Editing an antibody Fv against a carrier domain-containing protein

The target is the carrier domain-containing protein from Phytohabitans rumicis.

Target sequence: MQMADDLRHAGWPAREDIIAILAEVGQRPPELVSERIDSLELARLVYEMEYRYDVHLDLTDERLVQMSTVGGAADVVRAARAAADG

Starting Fv, numbered sequentially along each chain: VH: EVQLVESGPALVKPTQTLTLTCSFSGFSVSDDLYLVSWIRQPPGKALEWLALIYTTRSFKYITYSSSLKTRLTISKDTSKSQVVLTMTNMDPVDTATYYCARIDLEEYLDHGPFDLWGRGTLVTVSS VL: QPVLTQPPSASGTPGQRVTISCSGSSSIIGDNSISWYQQVPGTAPKLLIYGDDERASGVPDRFSGSKSATSASLAISGLQSEDEADYYCAAVDISIFFTVVFGGGTKLTVL

Backbone model:
């Protein structure tokens, strides 16, 4: 499947990619995914990042707060990927 | 059958350290999809949350009740399917039933948080 | 530490409707999903309501939940003697990640 190779580009994840993951794991349409991420959704997102996408997050309290929104989660994951590559 | 079972001493003397074990079995999914929490209840009183542990292969996150943080340590041994709580400097006011409970990250939207509790274990702290 | 406040007691007669409240800040209640637990004396708590208004498996439809920005409610219609128990609301506090908050509990007496 080509999706894993496509997911390695520098712009991944965007907001839409986080929404797609949350929609899938929450068994709901993407349009029903709220901008706020609750703590249990966040815990599941961390799992998906590690096990599905091989992204390892070093989550300080500050980063956990930032990950409480879809946009913030995308930023934190992108930053973690950039740090691992560098 | 999916189960949580608390074990530990029924009687502890003041100043001793309490060690409680939550054993879980019958799970058909990875332990990495479970958060495990300890909650206690003094006789005739309200539920009091103590601690929560979440682990994956490379990530570990632990939270404690702010009022009891300095006395608590929670750990997970996946090889034994166990979560362990230690609580130092026990006092008679810590007499309570101690429960472990889970949050199933795979099913929580269909089953809710803390959908499974152990039966609890009474710990009496007395001279 | 965030707080969920419940009345310490409630009562009703068989067949009536009883409502148990759970009050807190908008950041705890408005921003989170609220769960409710039933505890029959001498037993472990049992999940009753989750996601503000979803019944757990096996819970009769006479139990229902609702929420506003600063208050959640558990309603029990057609009250029965076996509903005599303690009831707790709970939330995971998003502002303090993975912190679990239980309300103080409400003892329901069926007269």
């Amino acid at each position: 499947m080509q999706m894993a190779d496509d997911l390695r580009h520098a712009g991944w994840p965007a907001r839409e990619d986080i929404i797609a993951i949350l929609a899938e794991v929450g068994q709901r349409p993407p349009e029903l995914v709220s901008e706020r991420i609750d703590s249990l959704e966040l815990a599941r997102l961390v799992y998906e990042m590690e096990y599905r996408y091989d992204v390892h997050l070093d989550l300080t309290d500050e980063r956990l707060v930032q990950m409480s929104t879809v946009g913030g989660a995308a930023d934190v994951v992108r930053a973690a990927r950039a740090a691992a590559d560098g | 059958e999916v189960q949580l079972v608390e074990s530990g001493p029924a009687l502890v003397k003041p100043t001793q350290t309490l060690t409680l074990t939550c054993s879980f079995s019958g799970f058909s999914v990875s332990d990495d999809l479970y958060l495990v929490s300890w909650i206690r209840q003094p006789p005739g009183k309200a539920l009091e949350w103590l601690a929560l542990i979440y682990t994956t292969r490379s990530f570990k996150y632990i939270t404690y009740s702010s009022s009891l943080k300095t006395r608590l340590t929670i750990s997970k041994d996946t090889s034994k399917s166990q979560v362990v709580l230690t609580m130092t400097n026990m006092d008679p006011v810590d007499t309570a039933t101690y429960y472990c409970a889970r949050i199933d990250l795979e099913e929580y939207l269909d089953h809710g948080p803390f959908d499974l509790w152990g039966r609890g274990t009474l710990v009496t702290v007395s001279s | 530490q965030p707080v969920l406040t419940q009345p310490p007691s409630a009562s009703g007669t068989p067949g009536q409707r009883v409502t148990i409240s759970c009050s807190g800040s908008s950041s705890i209640i408005g921003d989170n999903s609220i769960s409710w637990y039933q505890q029959v004396p001498g037993t472990a708590p049992k999940l009753l309501i989750y996601g503000d208004d979803e019944r757990a498996s096996g819970v009769p439809d006479r139990f229902s939940g609702s929420k506003s920005a600063t208050s959640a409610s558990l309603a029990i219609s057609g009250l029965q003697s076996e509903d005599e128990a303690d009831y707790y609301c709970a939330a995971v506090d998003i502002s303090i990640f993975f912190t679990v908050v239980f309300g103080g509990g409400t003892k329901l007496t069926v007269l």

None of these binders was made or tested; their structures and binding effects are all computed predictions.

1. Q: Heavy-chain F59 rests against target V46 and L59, and light-chain F98 against target S39 and A43. How does predicted affinity change with F59Y and F98Y?

A: Predicted affinity falls, and the starting design remains the running best. Heavy-chain Y59 keeps target L59 but loses V46, while light-chain Y98 trades target A43 for L40. The added hydroxyls may be awkward on these largely nonpolar surfaces, though either edit could be responsible.

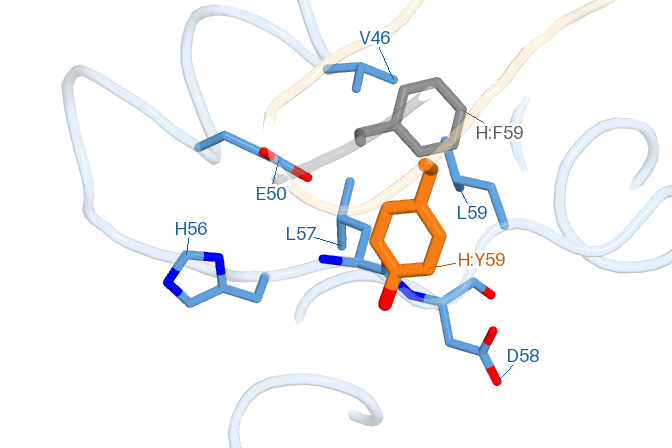
Heavy-chain F59Y near target V46 and L59, with the old side chain gray, the new one orange and target residues blue. Each close-up shows one of several predicted models, with close polar atoms joined by dashes; some don't hold up in repeat predictions, and the text doesn't count them.

2. Q: Heavy-chain Y54 touches target A43 and hydrogen-bonds to its backbone; heavy-chain L105 lies against target L40, A43 and R44. Do Y54T and L105I improve or worsen binding?

A: Neither; the prediction looks neutral, and the edits are not kept. The pose shifts, T54 has no steady contact, and I105 keeps the same neighbors but loses a backbone hydrogen bond to target R44. New packing on R44 from heavy-chain L33 and E106 may compensate.

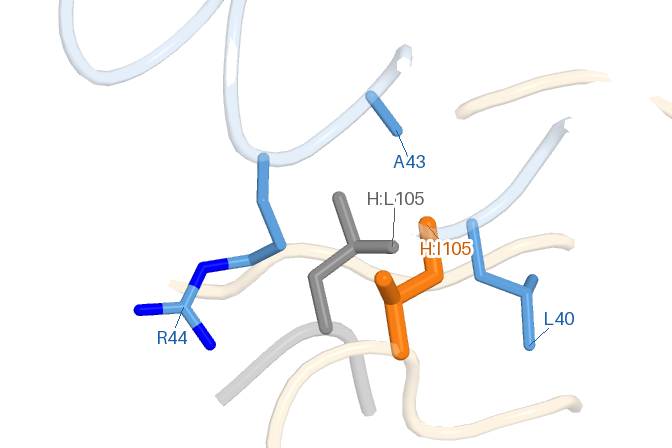
Heavy-chain L105I beside target L40, A43 and R44.

3. Q: Heavy-chain F59 touches target V46 and L59, while light-chain V100 has no steady target contact. Do F59W and V100A make this a better binder?

A: Yes, in the prediction they do, and this variant becomes the running best. W59 keeps both contacts, adds target D58 and L64, and hydrogen-bonds to the backbone of target L59. Tryptophan's broader ring and NH donor plausibly explain the gain, although V100A may contribute indirectly.

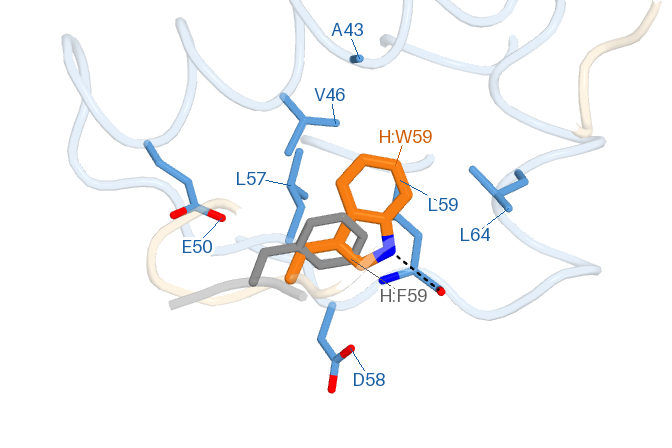
Heavy-chain F59W among target V46, D58, L59 and L64.

4. Q: Heavy-chain D32 touches target Y47, heavy-chain T56 hydrogen-bonds to target E50, and the backbone of light-chain S95 bonds to target S39. What happens to predicted affinity with D32R, T56S and S95F?

A: It falls sharply. R32 and S56 preserve the old contacts, but F95 gives up the bond to target S39 and leans on target R36. That loss may matter, though the charge reversal at heavy-chain 32 could also be costly.

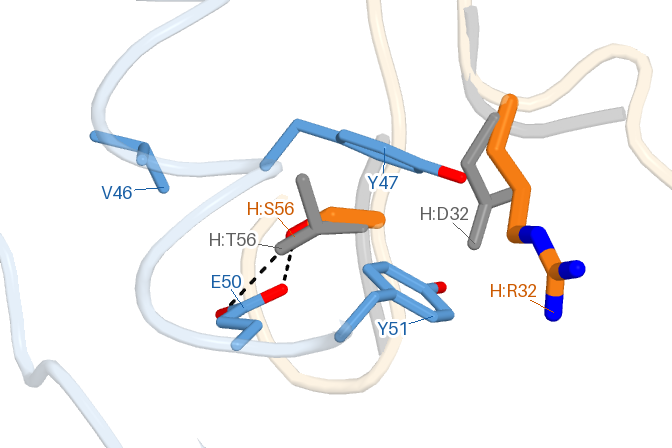
Heavy-chain T56S and D32R near target Y47, E50 and Y51.

5. Q: Heavy-chain S58 hydrogen-bonds to target E50 and H56, while heavy-chain I103 and light-chain F98 both touch target L40. Do S58D, I103P and F98Y help or harm binding?

A: They harm predicted binding greatly. The pose shifts, D58 sits close to the like charge of target E50, P103 loses steady contact, and Y98 only grazes target S39. Charge repulsion and poorer packing around target L40 are both likely costs.

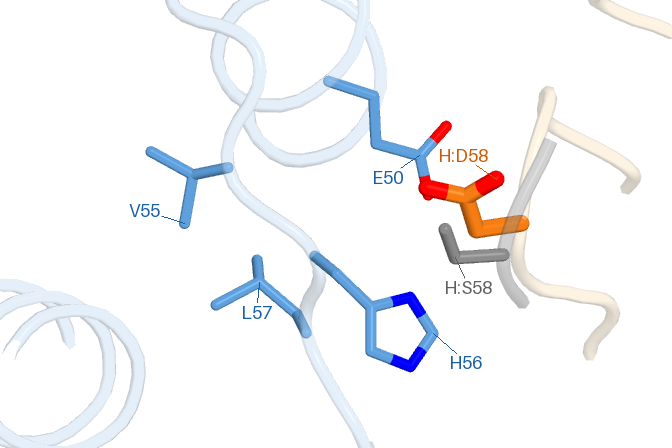
Heavy-chain S58D beside target E50 and H56.

6. Q: Heavy-chain W59 spans target V46, D58, L59 and L64, and heavy-chain Y108 touches target L40. Do W59Y and Y108D make a better binder?

A: No, a far worse one by prediction. Y59 touches only target L59, without the backbone hydrogen bond, and D108 lies against target Q27. Tyrosine again seems to fill this site poorly, though its effect cannot be separated from that of the new aspartate.

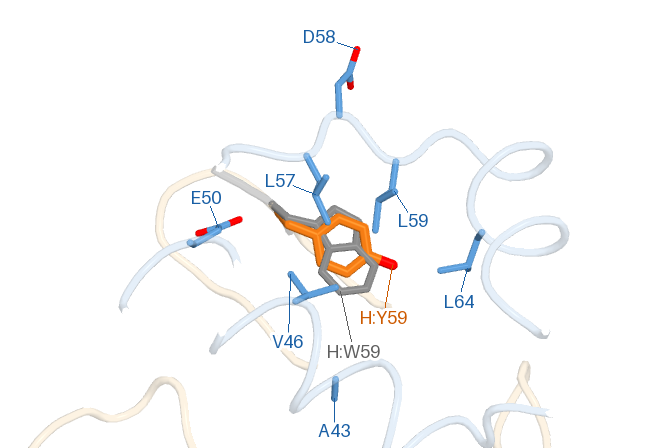
Heavy-chain W59Y among target V46, D58, L59 and L64.

7. Q: Light-chain D93 hydrogen-bonds to target S39 and L40 but sits near the like charge of target D38; heavy-chain Y108 touches target L40. Where does predicted affinity go with D93V and Y108R?

A: It falls. R108 gains a hydrogen bond to target Q27, but V93 makes no lasting contact. The aspartate's hydrogen bonds, which a valine side chain cannot supply, may be worth more than relief from repulsion.

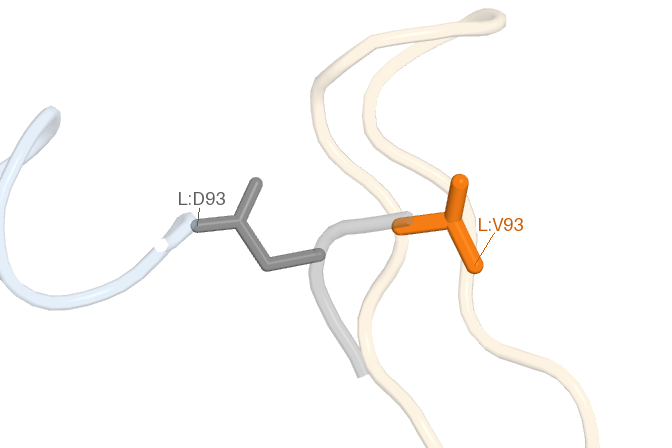
Light-chain D93V, with the old binder laid onto the new pose.

8. Q: Heavy-chain L33 touches target Y47, light-chain D93 contacts target D38 through L40, and light-chain S95 bonds to target S39. Do L33F, D93Y and S95I improve or worsen binding?

A: They worsen predicted binding. F33 stays on target Y47, but Y93 has only a backbone hydrogen bond to target S39, and I95 loses steady contact. Bulkier side chains probably disturb the polar network around that serine.

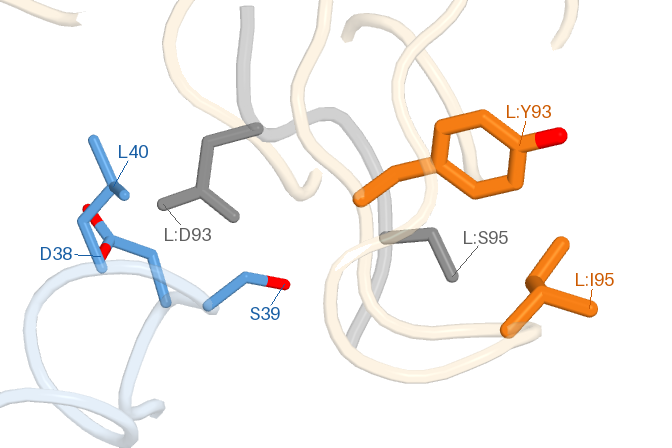
Light-chain D93Y and S95I near target D38, S39 and L40.

9. Q: Heavy-chain Y108 and light-chain F98 both press on target L40. Do Y108H and F98L make a better binder?

A: No, predicted binding is about the same, and the running best stands. In a shifted pose, H108 meets target V25, while L98 touches target S39 and bonds to it through the backbone. The new contacts appear to balance those lost.

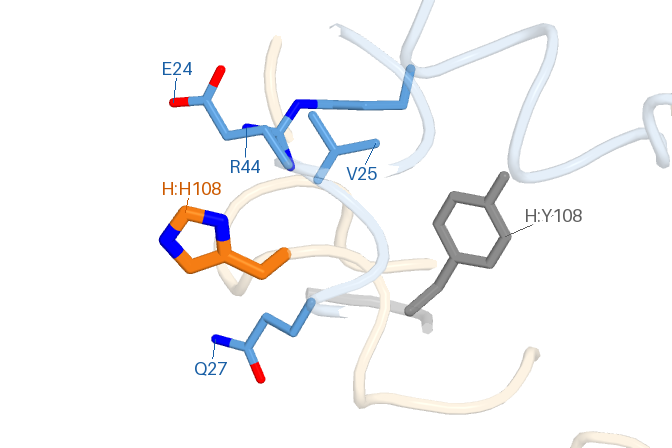
Heavy-chain Y108H near target V25 and Q27, with the old binder laid onto the new pose.

10. Q: Heavy-chain Y54 touches target A43, light-chain D93 bonds to target S39 and L40, and light-chain F98 rests on that same L40. How does predicted affinity respond to Y54H, D93S and F98Y?

A: It drops steeply. H54 stays on target A43, but S93 only brushes target S39, and Y98 moves from target L40 to S39. Polarity alone may not be enough to replace the aspartate, although the other edits could share the blame.

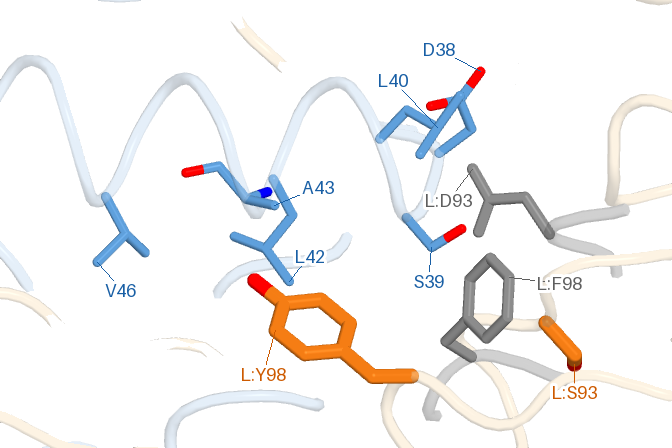
Light-chain D93S and F98Y near target D38, S39, L40 and A43.

11. Q: Heavy-chain Y54 sits on target A43, and the backbone of light-chain S95 bonds to target S39. Do Y54F and S95M strengthen or weaken binding?

A: They are predicted to weaken it. F54 still touches target A43, whereas M95 loses the bond and scarcely reaches target R36. Heavy-chain W59 also loses its hydrogen bond. As with phenylalanine and isoleucine, a larger residue at light-chain 95 may pull the backbone out of position.

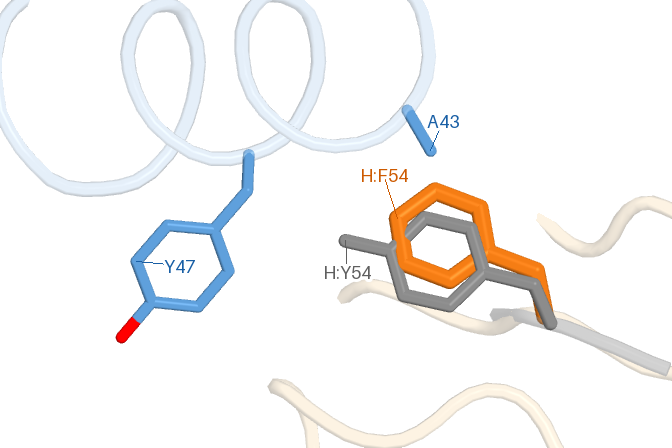
Heavy-chain Y54F beside target A43 and Y47.

12. Q: Heavy-chain Y108 touches target L40, and light-chain F97 lies across target D61, L64 and V65. Do Y108R and F97D make a better binder?

A: No, a worse one as modelled. R108 moves to target Q27, and D97 has no steady partner. A carboxylate is probably a poor substitute for a ring on a nonpolar patch bordered by target D61, though Y108R may also hurt.

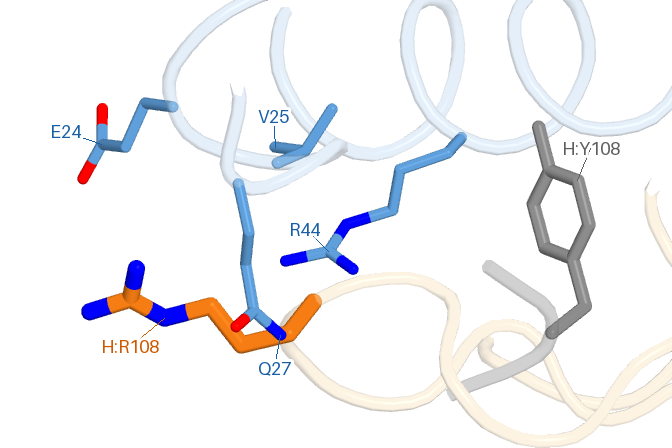
Heavy-chain Y108R near target V25 and Q27, with the old binder laid onto the new pose.

13. Q: Heavy-chain S58 hydrogen-bonds to target E50 and H56, and heavy-chain Y61 touches target L64. What do S58A and Y61L do to predicted affinity?

A: It holds steady, so the edits are not kept. A58 retains the backbone bond to target E50 and still touches H56, while L61 loses steady contact. Neither the serine hydroxyl nor the tyrosine ring appears essential here.

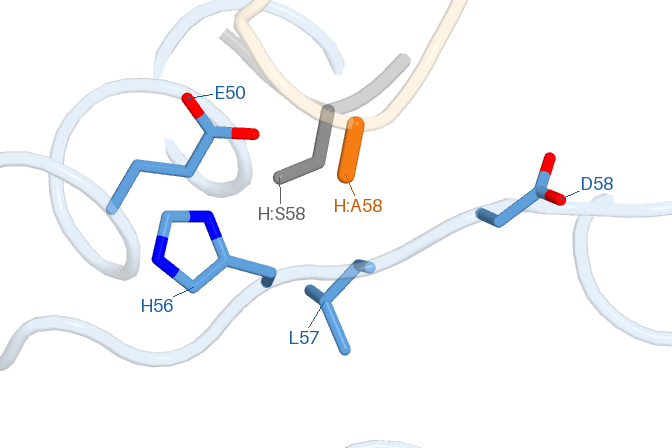
Heavy-chain S58A beside target E50 and H56.

14. Q: Heavy-chain V36, heavy-chain D104 and light-chain I28 have no steady target contacts. Do V36H, D104S and I28N improve or worsen binding?

A: They improve predicted binding, and all three join the running best. The new residues make no steady contact either, so direct contacts do not explain the gain. Elsewhere, heavy-chain L33 and E106 pick up target R44, and heavy-chain Y108 moves from target L40 to Q27. The loops may settle differently, or shedding a negative charge may suit this acidic target.

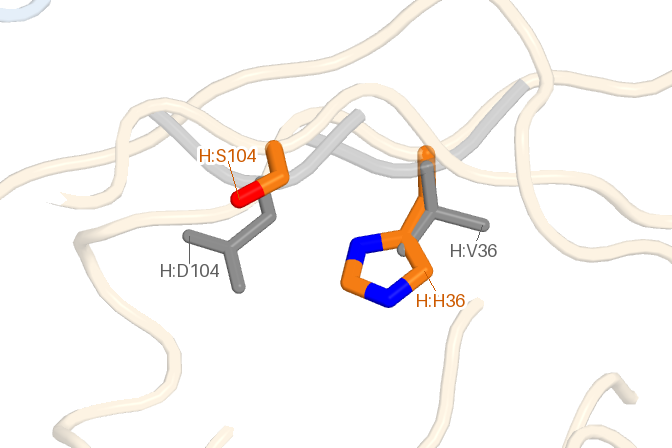
A close-up of heavy-chain V36H and D104S.

15. Q: Heavy-chain I103 touches target L40, heavy-chain L109 grazes target V25, and light-chain I94 lies on target D38 and L40 with its backbone bonded to S39. Do I103T, L109D and I94A make a better binder?

A: No, the prediction is for a worse one. T103 keeps target L40, but D109 has no steady contact, and A94 loses the hydrogen bonds and only skims target I37 and D38. Alanine may be too small to seat this loop, and the added negative charge may also cost something.

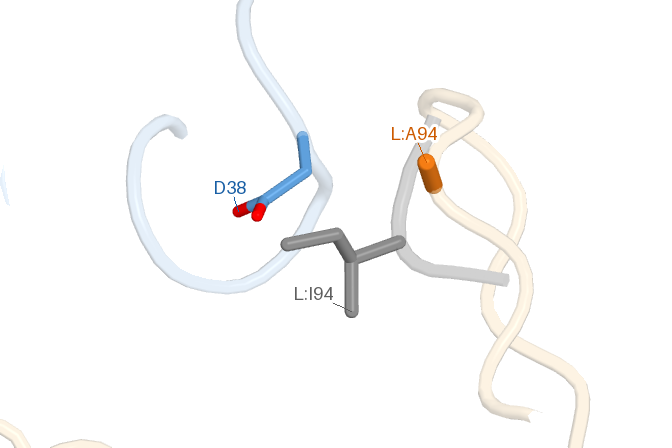
Light-chain I94A near target D38, with the old binder laid onto the new pose.

16. Q: Heavy-chain D32 touches target Y47, and light-chain I94 contacts target D38, S39 and L40. How does predicted affinity change with D32S and I94H?

A: It rises, making this variant the running best. S32 stays on target Y47, and H94 keeps the isoleucine's packing and backbone bonds while adding a hydrogen bond to target D38. Histidine seems to supply both bulk and a polar partner, though removing the charge at heavy-chain 32 may help too.

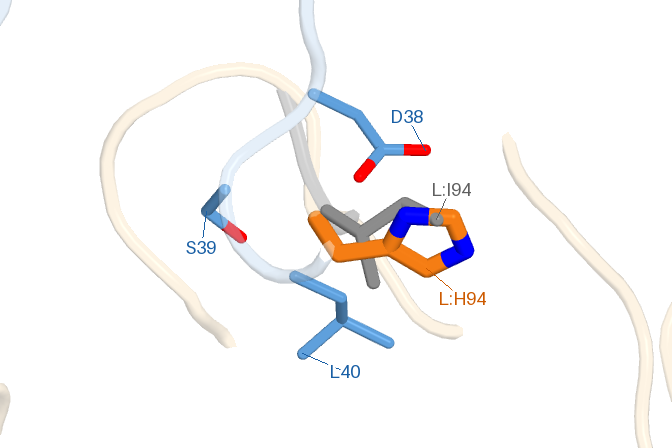
Light-chain I94H beside target D38, S39 and L40.

17. Q: Heavy-chain T56 lightly touches target V46, Y47 and E50, and heavy-chain W59 covers target V46, D58, L59 and L64. Do T56H and W59D help or harm binding?

A: They harm predicted binding severely. H56 settles against target Y47 and E50, but D59 hardly reaches target L57 and D58. The likeliest cause is the exchange of tryptophan's packing and hydrogen bond for a small acid near an acidic surface.

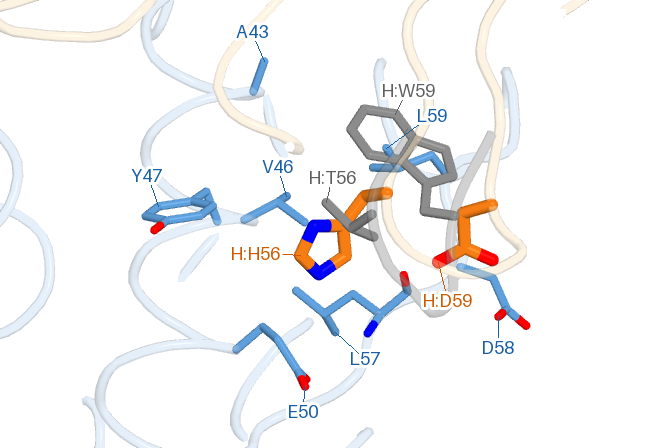
Heavy-chain W59D and T56H near target Y47, E50, L57, D58 and L59.

18. Q: Heavy-chain Y61 touches target L64, and heavy-chain L109 now lies against target V25, E41 and R44. Do Y61A and L109I make a better binder?

A: No, a far worse one by prediction. A61 loses contact, and I109 stops packing against target V25 while keeping a backbone bond to it. Leucine at heavy-chain 61 also lost target L64 with no net penalty, so that loss alone is a weak explanation. Alanine may instead fail to support neighboring heavy-chain W59, which loses its hydrogen bond, or isoleucine's branching may fit poorly.

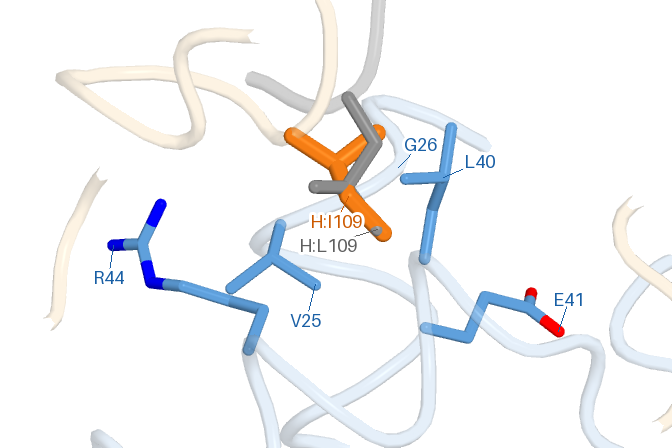
Heavy-chain L109I among target V25, E41 and R44.

The overall best is variant 16, predicted to bind far better than the start. It carries heavy-chain D32S, V36H, F59W and D104S, with light-chain I28N, I94H and V100A.

Final sequence: VH: EVQLVESGPALVKPTQTLTLTCSFSGFSVSDSLYLHSWIRQPPGKALEWLALIYTTRSWKYITYSSSLKTRLTISKDTSKSQVVLTMTNMDPVDTATYYCARISLEEYLDHGPFDLWGRGTLVTVSS VL: QPVLTQPPSASGTPGQRVTISCSGSSSNIGDNSISWYQQVPGTAPKLLIYGDDERASGVPDRFSGSKSATSASLAISGLQSEDEADYYCAAVDHSIFFTAVFGGGTKLTVL

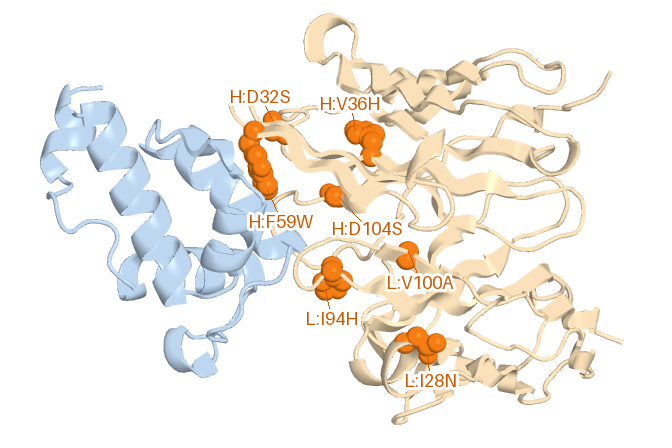
The whole final complex, with the target pale blue, the binder pale orange and side chains that differ from the start as orange spheres.

What does this target want from a binder? Since every variant combines edits, preferences at single positions remain inferences. The predictions favor tryptophan at heavy-chain 59, covering target V46, D58, L59 and L64 and bonding to the L59 backbone. Around target D38 to L40, they favor histidine at light-chain 94 and a small serine at 95, both with backbones bonded to target S39. They also favor keeping light-chain D93, although it has no steady contact in the final model.

Nonpolar side chains carry much of the rest: heavy-chain L35, I103 and L105 around target L40, heavy-chain L109 on target V25, and heavy-chain Y61 and light-chain F97 on target L64. Positions without direct contact also appear to matter.

The predictions disfavor variants with new aspartates at heavy-chain 58, 59, 108 or 109 or light-chain 97, bulky residues at light-chain 95, tyrosine at heavy-chain 59 or light-chain 98, arginine at heavy-chain 32 or 108, and alanine at heavy-chain 61 or light-chain 94. Overall, they favor a binder that covers the target's nonpolar patches and hydrogen-bonds to its exposed backbone without adding negative charge.